Interviewer: The target is a thioredoxin-like fold domain-containing protein from unclassified Chloroflexota.

Target sequence: MEIKILCYRTPVCYSVWRVVQQAINQLSPQFPDADITINMIKDSTEIAKYTHNLLLPSLVINEKLICSGHIPSNEEVVAWLQVALATSGYQPVAMNG

Starting nanobody, numbered sequentially along the chain: QVQLVESGGGLVQAGGSLRLSCAASRSISSIPRMGWYRQAPGKQRELVADIKRDGSTNYADSVKGRFTIARDNAKNTAYLQMNSLKPEDTAVYYCNAQLGLDPDFSLWGQGTQVTVSS

Structure prediction before any mutation:
């Protein structure tokens, strides 16, 4: 599973990265085998592939634009990642595992 | 795991009313779009109504003037008031919550049966 953070300014990029990483940490007990890659994308040509109006910061999960023009909340990212992990075929771990 | 919980379906006579509710199982600070879809036997699922965070609404032509959608953003709950029900409104009604810009990042309810008798 791949997460792309679309951003120009480095402090904004790290703000989004922090929210995403915290959401991954919250979900990792339920999905210990998930392979999640985070990439920061600052190149305008690459960004234009996902958003026509270049509203940043933006978040892309599995090649789909999920949010644009604001830093997402922790609760939003947790919900998006839960859907994406299930769609990618990962299943939550049972209590005795 | 966030789930949608639907309620308010049932059996009603033509001309009657029902109110459907759909709530997220845990709090999400904002949901961009919530909506209701329906599927009758042998037909494709169709949009009935949706409502955005800003309160703007959209209705299928077949329900305009009879159905009203509303939302409570603090509770992440959508309501569908169905008045002047007709037998052709008989379907399973599904709640949908679109969590992000891509519709693939949506939650679906299990569905609630609405049956309108003659």
């Amino acid at each position: 599973m791949e997460i792309k953070i679309l951003c120009y300014r480095t402090p904004v990029c790290y703000s989004v990265w922090r929210v995403v990483q915290q959401a991954i940490n919250q979900l990792s007990p339920q999905f210990p085998d998930a392979d999640i890659t985070i990439n920061m994308i600052k190149d305008s040509t690459e960004i234009a592939k996902y958003t026509h109006n270049l509203l940043l910061p933006s978040l892309v999960i599995n090649e789909k634009l999920i949010c644009s023009g604001h830093i997402p909340s922790n609760e939003e990212v947790v919900a998006w990642l839960q859907v994406a992990l299930a769609t990618s075929g990962y299943q939550p771990v049972a209590m005795n595992g | 795991q966030v789930q949608l919980v639907e309620s308010g379906g049932g059996l009603v006579q033509a001309g009657g009313s029902l109110r459907l509710s759909c709530a997220a199982s845990r709090s999400i600070s904002s949901i961009p779009r919530m909506g209701w879809y329906r599927q009758a036997p042998g037909k494709q699922r169709e949009l009935v109504a949706d409502i955005k965070r800003d309160g703007s609404t959209n209705y299928a032509d077949s329900v305009k003037g009879r159905f009203t959608i509303a939302r409570d953003n603090a509770k992440n709950t959508a309501y569908l008031q169905m008045n002047s029900l007709k037998p052709e409104d008989t379907a399973v009604y599904y709640c949908n919550a679109q969590l992000g810009l891509d519709p693939d990042f949506s939650l679906w309810g299990q569905g609630t049966q609405v049956t309108v008798s003659s």

Designer: All structures and effects here come from a computer model's assessment of the interface, not from measurement.

Interviewer: What does S29→P + F105→A do to the nanobody?

Designer: It is expected to reduce affinity. Proline restricts the CDR1 backbone, and alanine removes an aromatic ring from CDR3. Neither this variant nor the starting design is placed reliably on the target, so contacts cannot explain the difference.

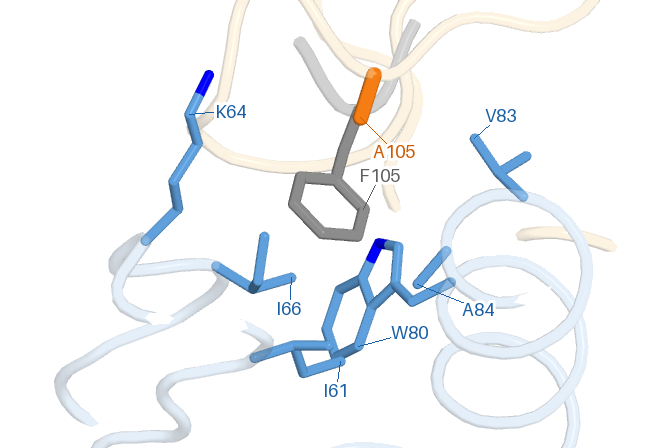
F105→A beside target K64, I66, W80 and V83, with the old side chain gray, the new one orange and target residues blue. Throughout, dashed lines are the polar contacts of just the one model drawn; the discussion ignores those that don't recur across predictions.

Interviewer: And I28→F + L101→G?

Designer: That pair is also expected to reduce affinity. CDR1 gains bulk, while CDR3 trades a hydrophobic side chain for flexibility. The binding position is still uncertain, and the starting design remains the parent, the one new variants are made from.

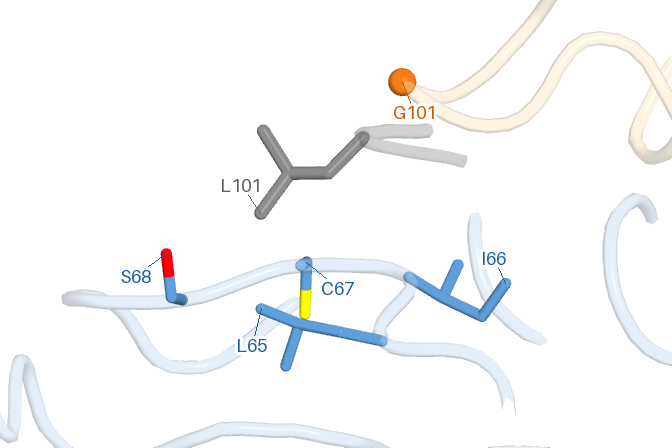
L101→G with target L65, I66, C67 and S68.

Interviewer: What about L99→S + D102→V + L107→R, all in CDR3?

Designer: Reduced affinity is the prediction. Two leucines give way to polar or charged residues, and an acid becomes hydrophobic. Without a dependable complex, I cannot say which change matters.

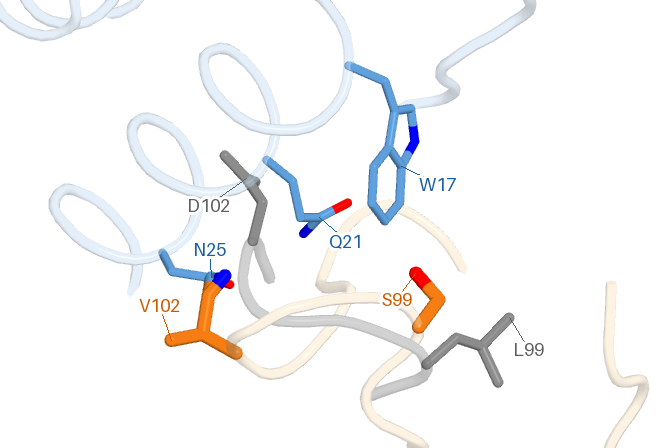
D102→V + L99→S near target W17, Q21 and N25, with the parent overlaid on the variant's pose.

Interviewer: How does L101→A + L107→W fare?

Designer: It is expected to lower affinity, so the parent stays. The mutations shrink one hydrophobic CDR3 side chain and enlarge another, but again there are no trustworthy contacts to interpret.

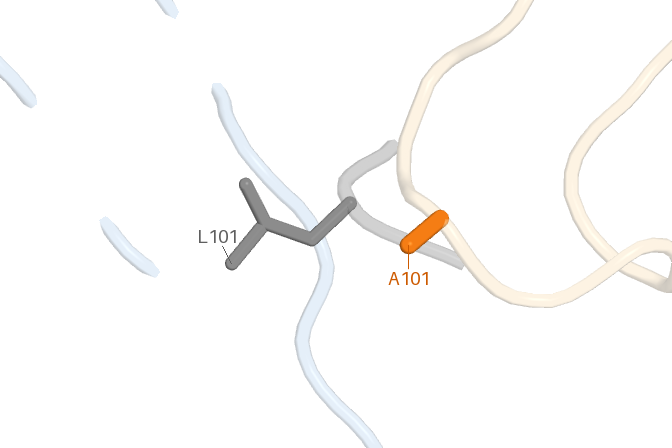
L101→A, with the parent overlaid on the variant's pose.

Interviewer: What happens with S29→I + D104→T?

Designer: This is expected to enhance affinity greatly, and it becomes the parent. The nanobody now has a well-defined position. Its I29, in CDR1, rests against E75 on a target helix, while T104 in CDR3 hydrogen-bonds to target K64, including through backbone.

Isoleucine offers more nonpolar surface to the carbon stem of the glutamate, and threonine keeps a hydrogen-bonding group while probably being easier to bury than aspartate. Either or both could account for the gain.

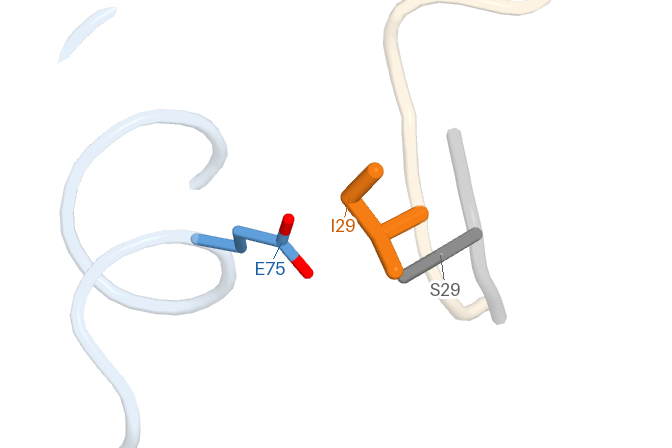
S29→I beside target E75, with the starting design overlaid on the variant's pose.

Interviewer: From that parent, what does S27→L + D102→E + F105→S do?

Designer: It is expected to reduce affinity sharply. In the parent, F105 nestles among target K64, I66, W80, V83 and A84, a largely hydrophobic patch. Binder D102 lies against target K64 and pairs its backbone with L65, while binder S27 only grazes A79 and Q82. The variant has no settled position. Serine could hardly cover the ring's patch, though the other mutations may contribute.

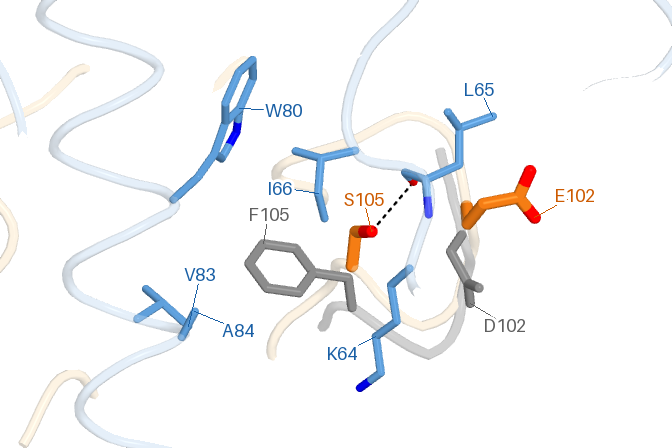
F105→S + D102→E with target K64, L65, I66, W80 and V83.

Interviewer: And D102→W + F105→V?

Designer: A large reduction in affinity is expected, and the placement becomes uncertain. Valine is hydrophobic but has less reach than phenylalanine. Tryptophan puts a bulky ring where a small acid lies beside the target's positive K64. Either could spoil the fit.

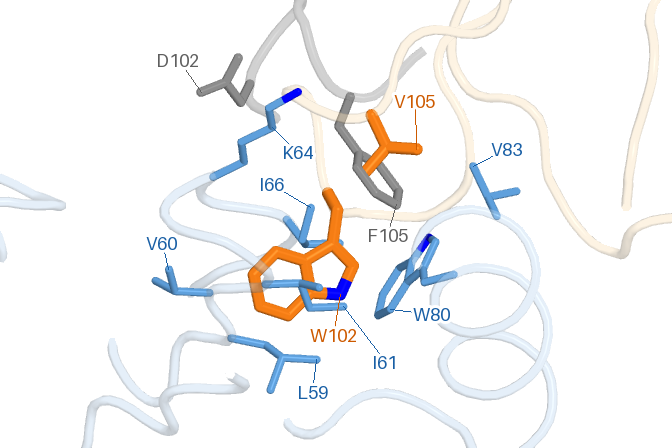
F105→V + D102→W overlaid on the parent's pose, with target I61, K64, I66, W80 and V83.

Interviewer: What comes of L101→A + T104→E?

Designer: Predicted affinity falls steeply. The parent's L101 lies along the target strand from L65 to S68, with backbone hydrogen bonds to L65 and I66. Alanine would cover less of that strand, and glutamate may be too long to reproduce T104's bonds to target K64. No reliable complex remains.

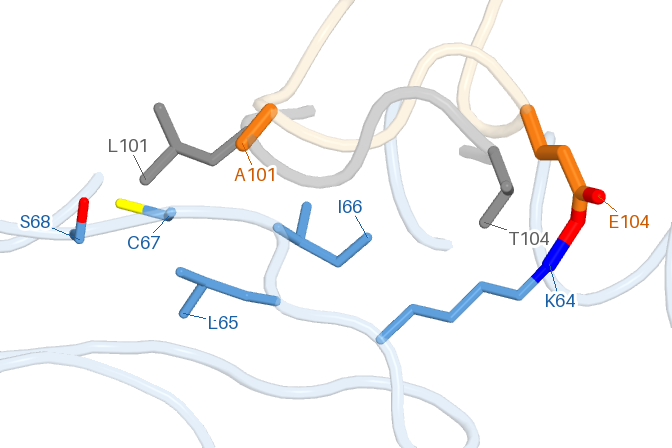
L101→A + T104→E with target residues K64 to S68.

Interviewer: How about I28→L + S106→G?

Designer: That is expected to enhance affinity, and both mutations carry forward. Neither original residue touches the target consistently. Now L28 in CDR1 brushes target A79, and G106 in CDR3 lightly meets V83 and T87. Glycine may let the loop settle nearer the helix, but such faint contacts explain the gain only partly.

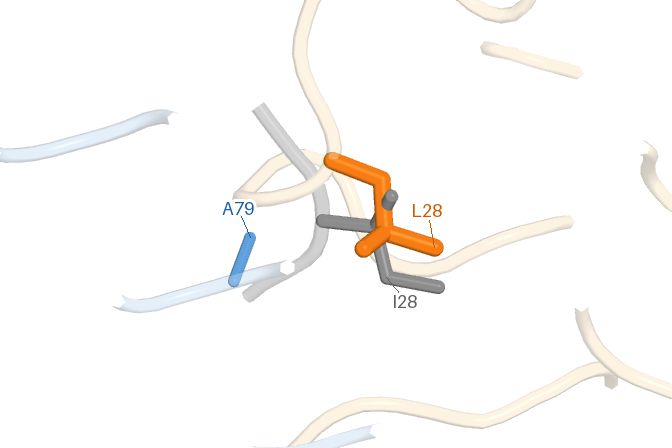
I28→L beside target A79.

Interviewer: What is the effect of I29→R + D102→Q?

Designer: The pair is expected to reduce affinity strongly. Arginine might seem a natural partner for target E75, but the variant yields no dependable arrangement to support a salt bridge. It may lose isoleucine's compact fit, while glutamine lengthens binder residue 102 and removes its charge beside target K64.

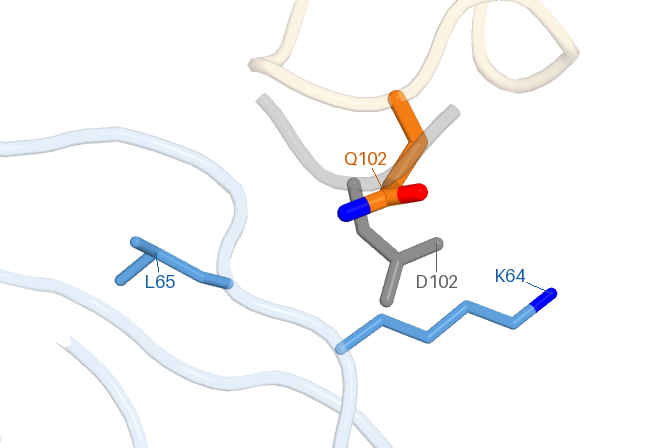
D102→Q with target K64 and L65.

Interviewer: And L101→E + T104→E?

Designer: Much lower affinity is expected, with no clear binding position. A charge replaces the leucine lying on the target strand, where shedding water would probably be costly. Both variants containing T104→E fare badly despite the nearby target K64, but both also change L101, so the blame cannot be divided.

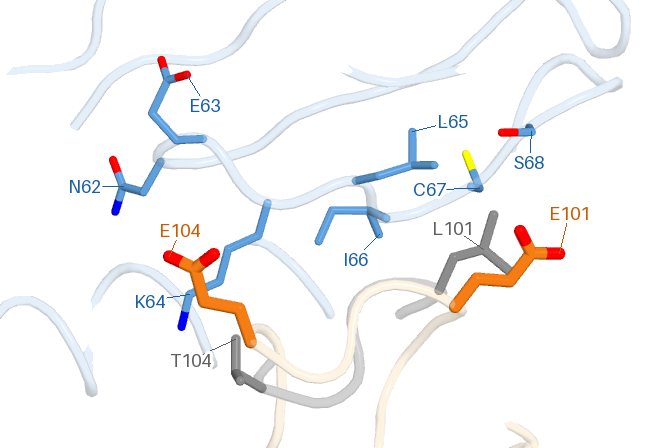
L101→E + T104→E overlaid on the parent's pose, with target residues N62 to S68.

Interviewer: What does R53→S + L99→V + P103→R give?

Designer: An expected enhancement in affinity, making this the parent. Binder V99 keeps leucine's contact with target V83 and adds a backbone hydrogen bond to W80. Valine's side chain cannot form that bond, so the loop may sit a little differently. Binder positions 53, in CDR2, and 103, in CDR3, make no consistent contact before or after, although they could contribute indirectly.

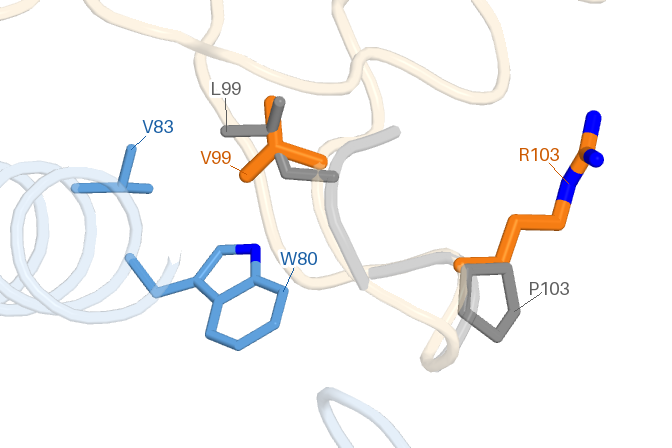
L99→V + P103→R with target W80 and V83.

Interviewer: Where does D102→N + G106→V lead?

Designer: To a large predicted reduction in affinity, and the placement turns unreliable. Asparagine could in principle keep the backbone bond to target L65, but it lacks the charge that complements K64. Valine may crowd target V83 and T87, or prevent a bend that glycine allows.

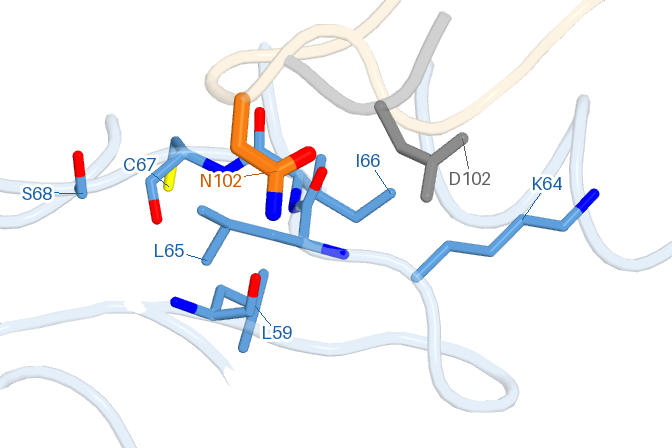
D102→N overlaid on the parent's pose, with target L59 and K64 to S68.

Interviewer: What about I29→V + G100→N?

Designer: These are expected to reduce affinity markedly. In this parent, I29 leans on both E75 and E76 of the target, and G100 in CDR3 skims L65 and I66. Valine shortens the reach to the helix, and asparagine adds a side chain where room may be scarce. The variant's position is too uncertain to confirm either idea.

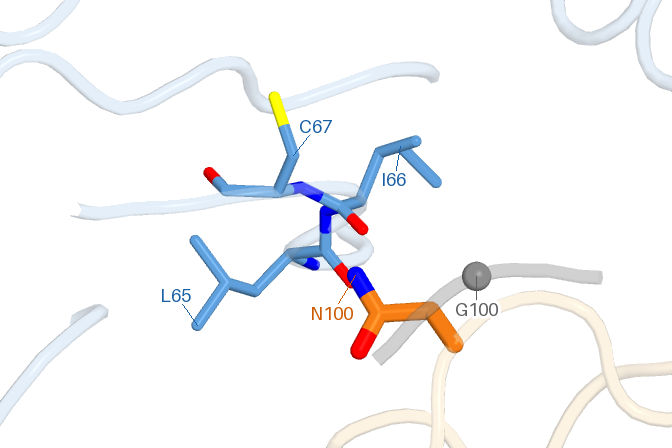
G100→N overlaid on the parent's pose, with target L65, I66 and C67.

Interviewer: How does S27→G + I29→L + L101→K compare?

Designer: Its expected affinity is far below the parent's, and it lacks a defined binding mode. Lysine brings a charge to where binder L101 covers target L65 to S68. In CDR1, glycine may loosen the loop near target A79 and Q82, and leucine changes the shape presented to E75 and E76.

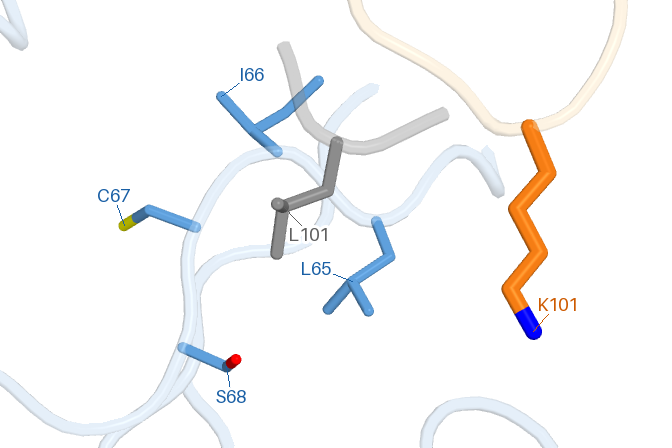
L101→K overlaid on the parent's pose, with target residues L65 to S68.

Interviewer: And F105→V + G106→L + L107→F?

Designer: Together they are expected to reduce affinity severely. All three parent residues touch target V83, with F105 also reaching I66 and W80. The replacements are all hydrophobic, yet no convincing complex forms in the model, which suggests that where the bulk sits matters.

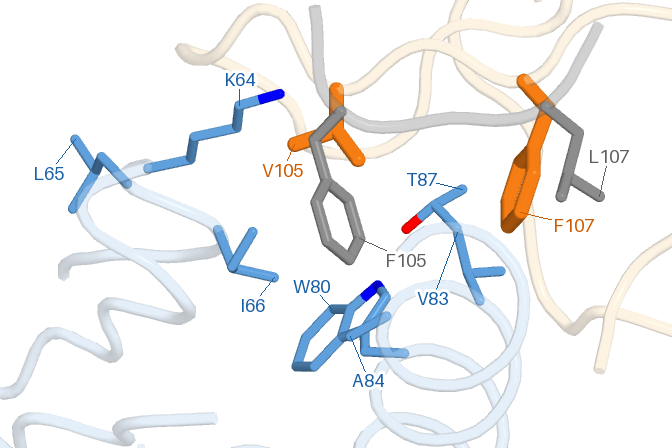
F105→V + L107→F overlaid on the parent's pose, with target I66, W80, V83 and T87.

Interviewer: What follows from L101→M + G106→D?

Designer: A steep loss of affinity is predicted, along with a doubtful placement. Methionine is nonpolar but more flexible than leucine, and may fit the target strand less well. Aspartate adds size and charge near target V83 and T87, which could be harmful by itself.

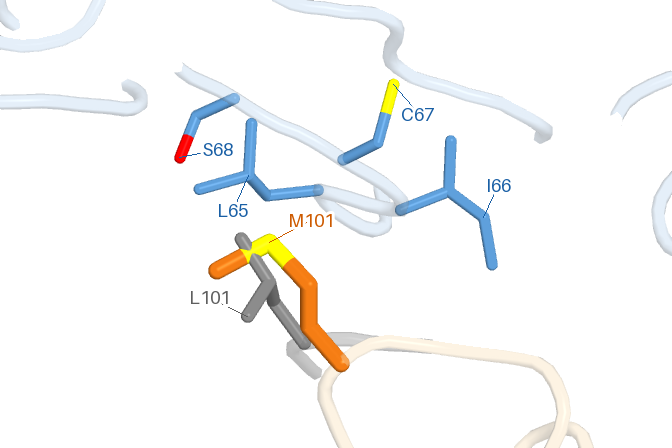
L101→M with target L65, I66, C67 and S68.

Interviewer: What does D102→F + F105→L do?

Designer: It is expected to reduce affinity greatly, so the parent is kept. Phenylalanine removes the acid beside target K64, and leucine lacks the flat ring that meets I66, W80 and V83. The variant cannot be placed reliably, so a ring at 102 apparently does not make up for what is lost.

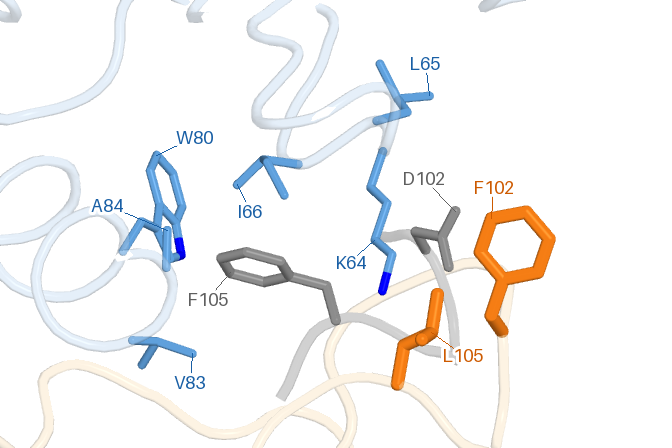
F105→L + D102→F overlaid on the parent's pose, with target K64, L65, I66, W80 and V83.

Interviewer: Which design comes out best overall?

Designer: The one carrying I28→L + S29→I + R53→S + L99→V + P103→R + D104→T + S106→G. Together these are expected to enhance affinity greatly over the start, and the interface is predicted with confidence.

Its sequence: QVQLVESGGGLVQAGGSLRLSCAASRSLISIPRMGWYRQAPGKQRELVADIKSDGSTNYADSVKGRFTIARDNAKNTAYLQMNSLKPEDTAVYYCNAQVGLDRTFGLWGQGTQVTVSS

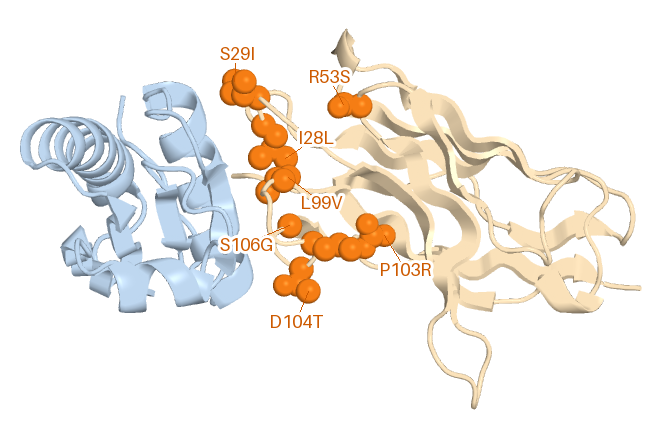
The whole final complex, with the target pale blue, the binder pale orange and side chains that differ from the start as orange spheres.

Interviewer: So what does this target want from a binder?

Designer: The predictions favor a CDR3 that pairs with the target's K64 to S68 strand and covers the neighboring helix. Along the strand, that means leucine at binder position 101 and aspartate at 102, both making backbone hydrogen bonds, and a small polar threonine at 104 bonding to target K64. An aromatic phenylalanine at 105 spans strand and helix.

On the helix, the binder's hydrophobic V99, L107 and framework V2 gather around target V83, with V99 also bonding to W80, while binder I29 meets E75 and E76. The best design also keeps glycine at 100 and 106.

The predictions disfavor variants that shrink F105, shorten or charge L101, replace D102 or I29, put glutamate at 104, or enlarge those glycines, even when the substitutions look conservative. Every variant combines mutations, so each preference at a single position remains an inference.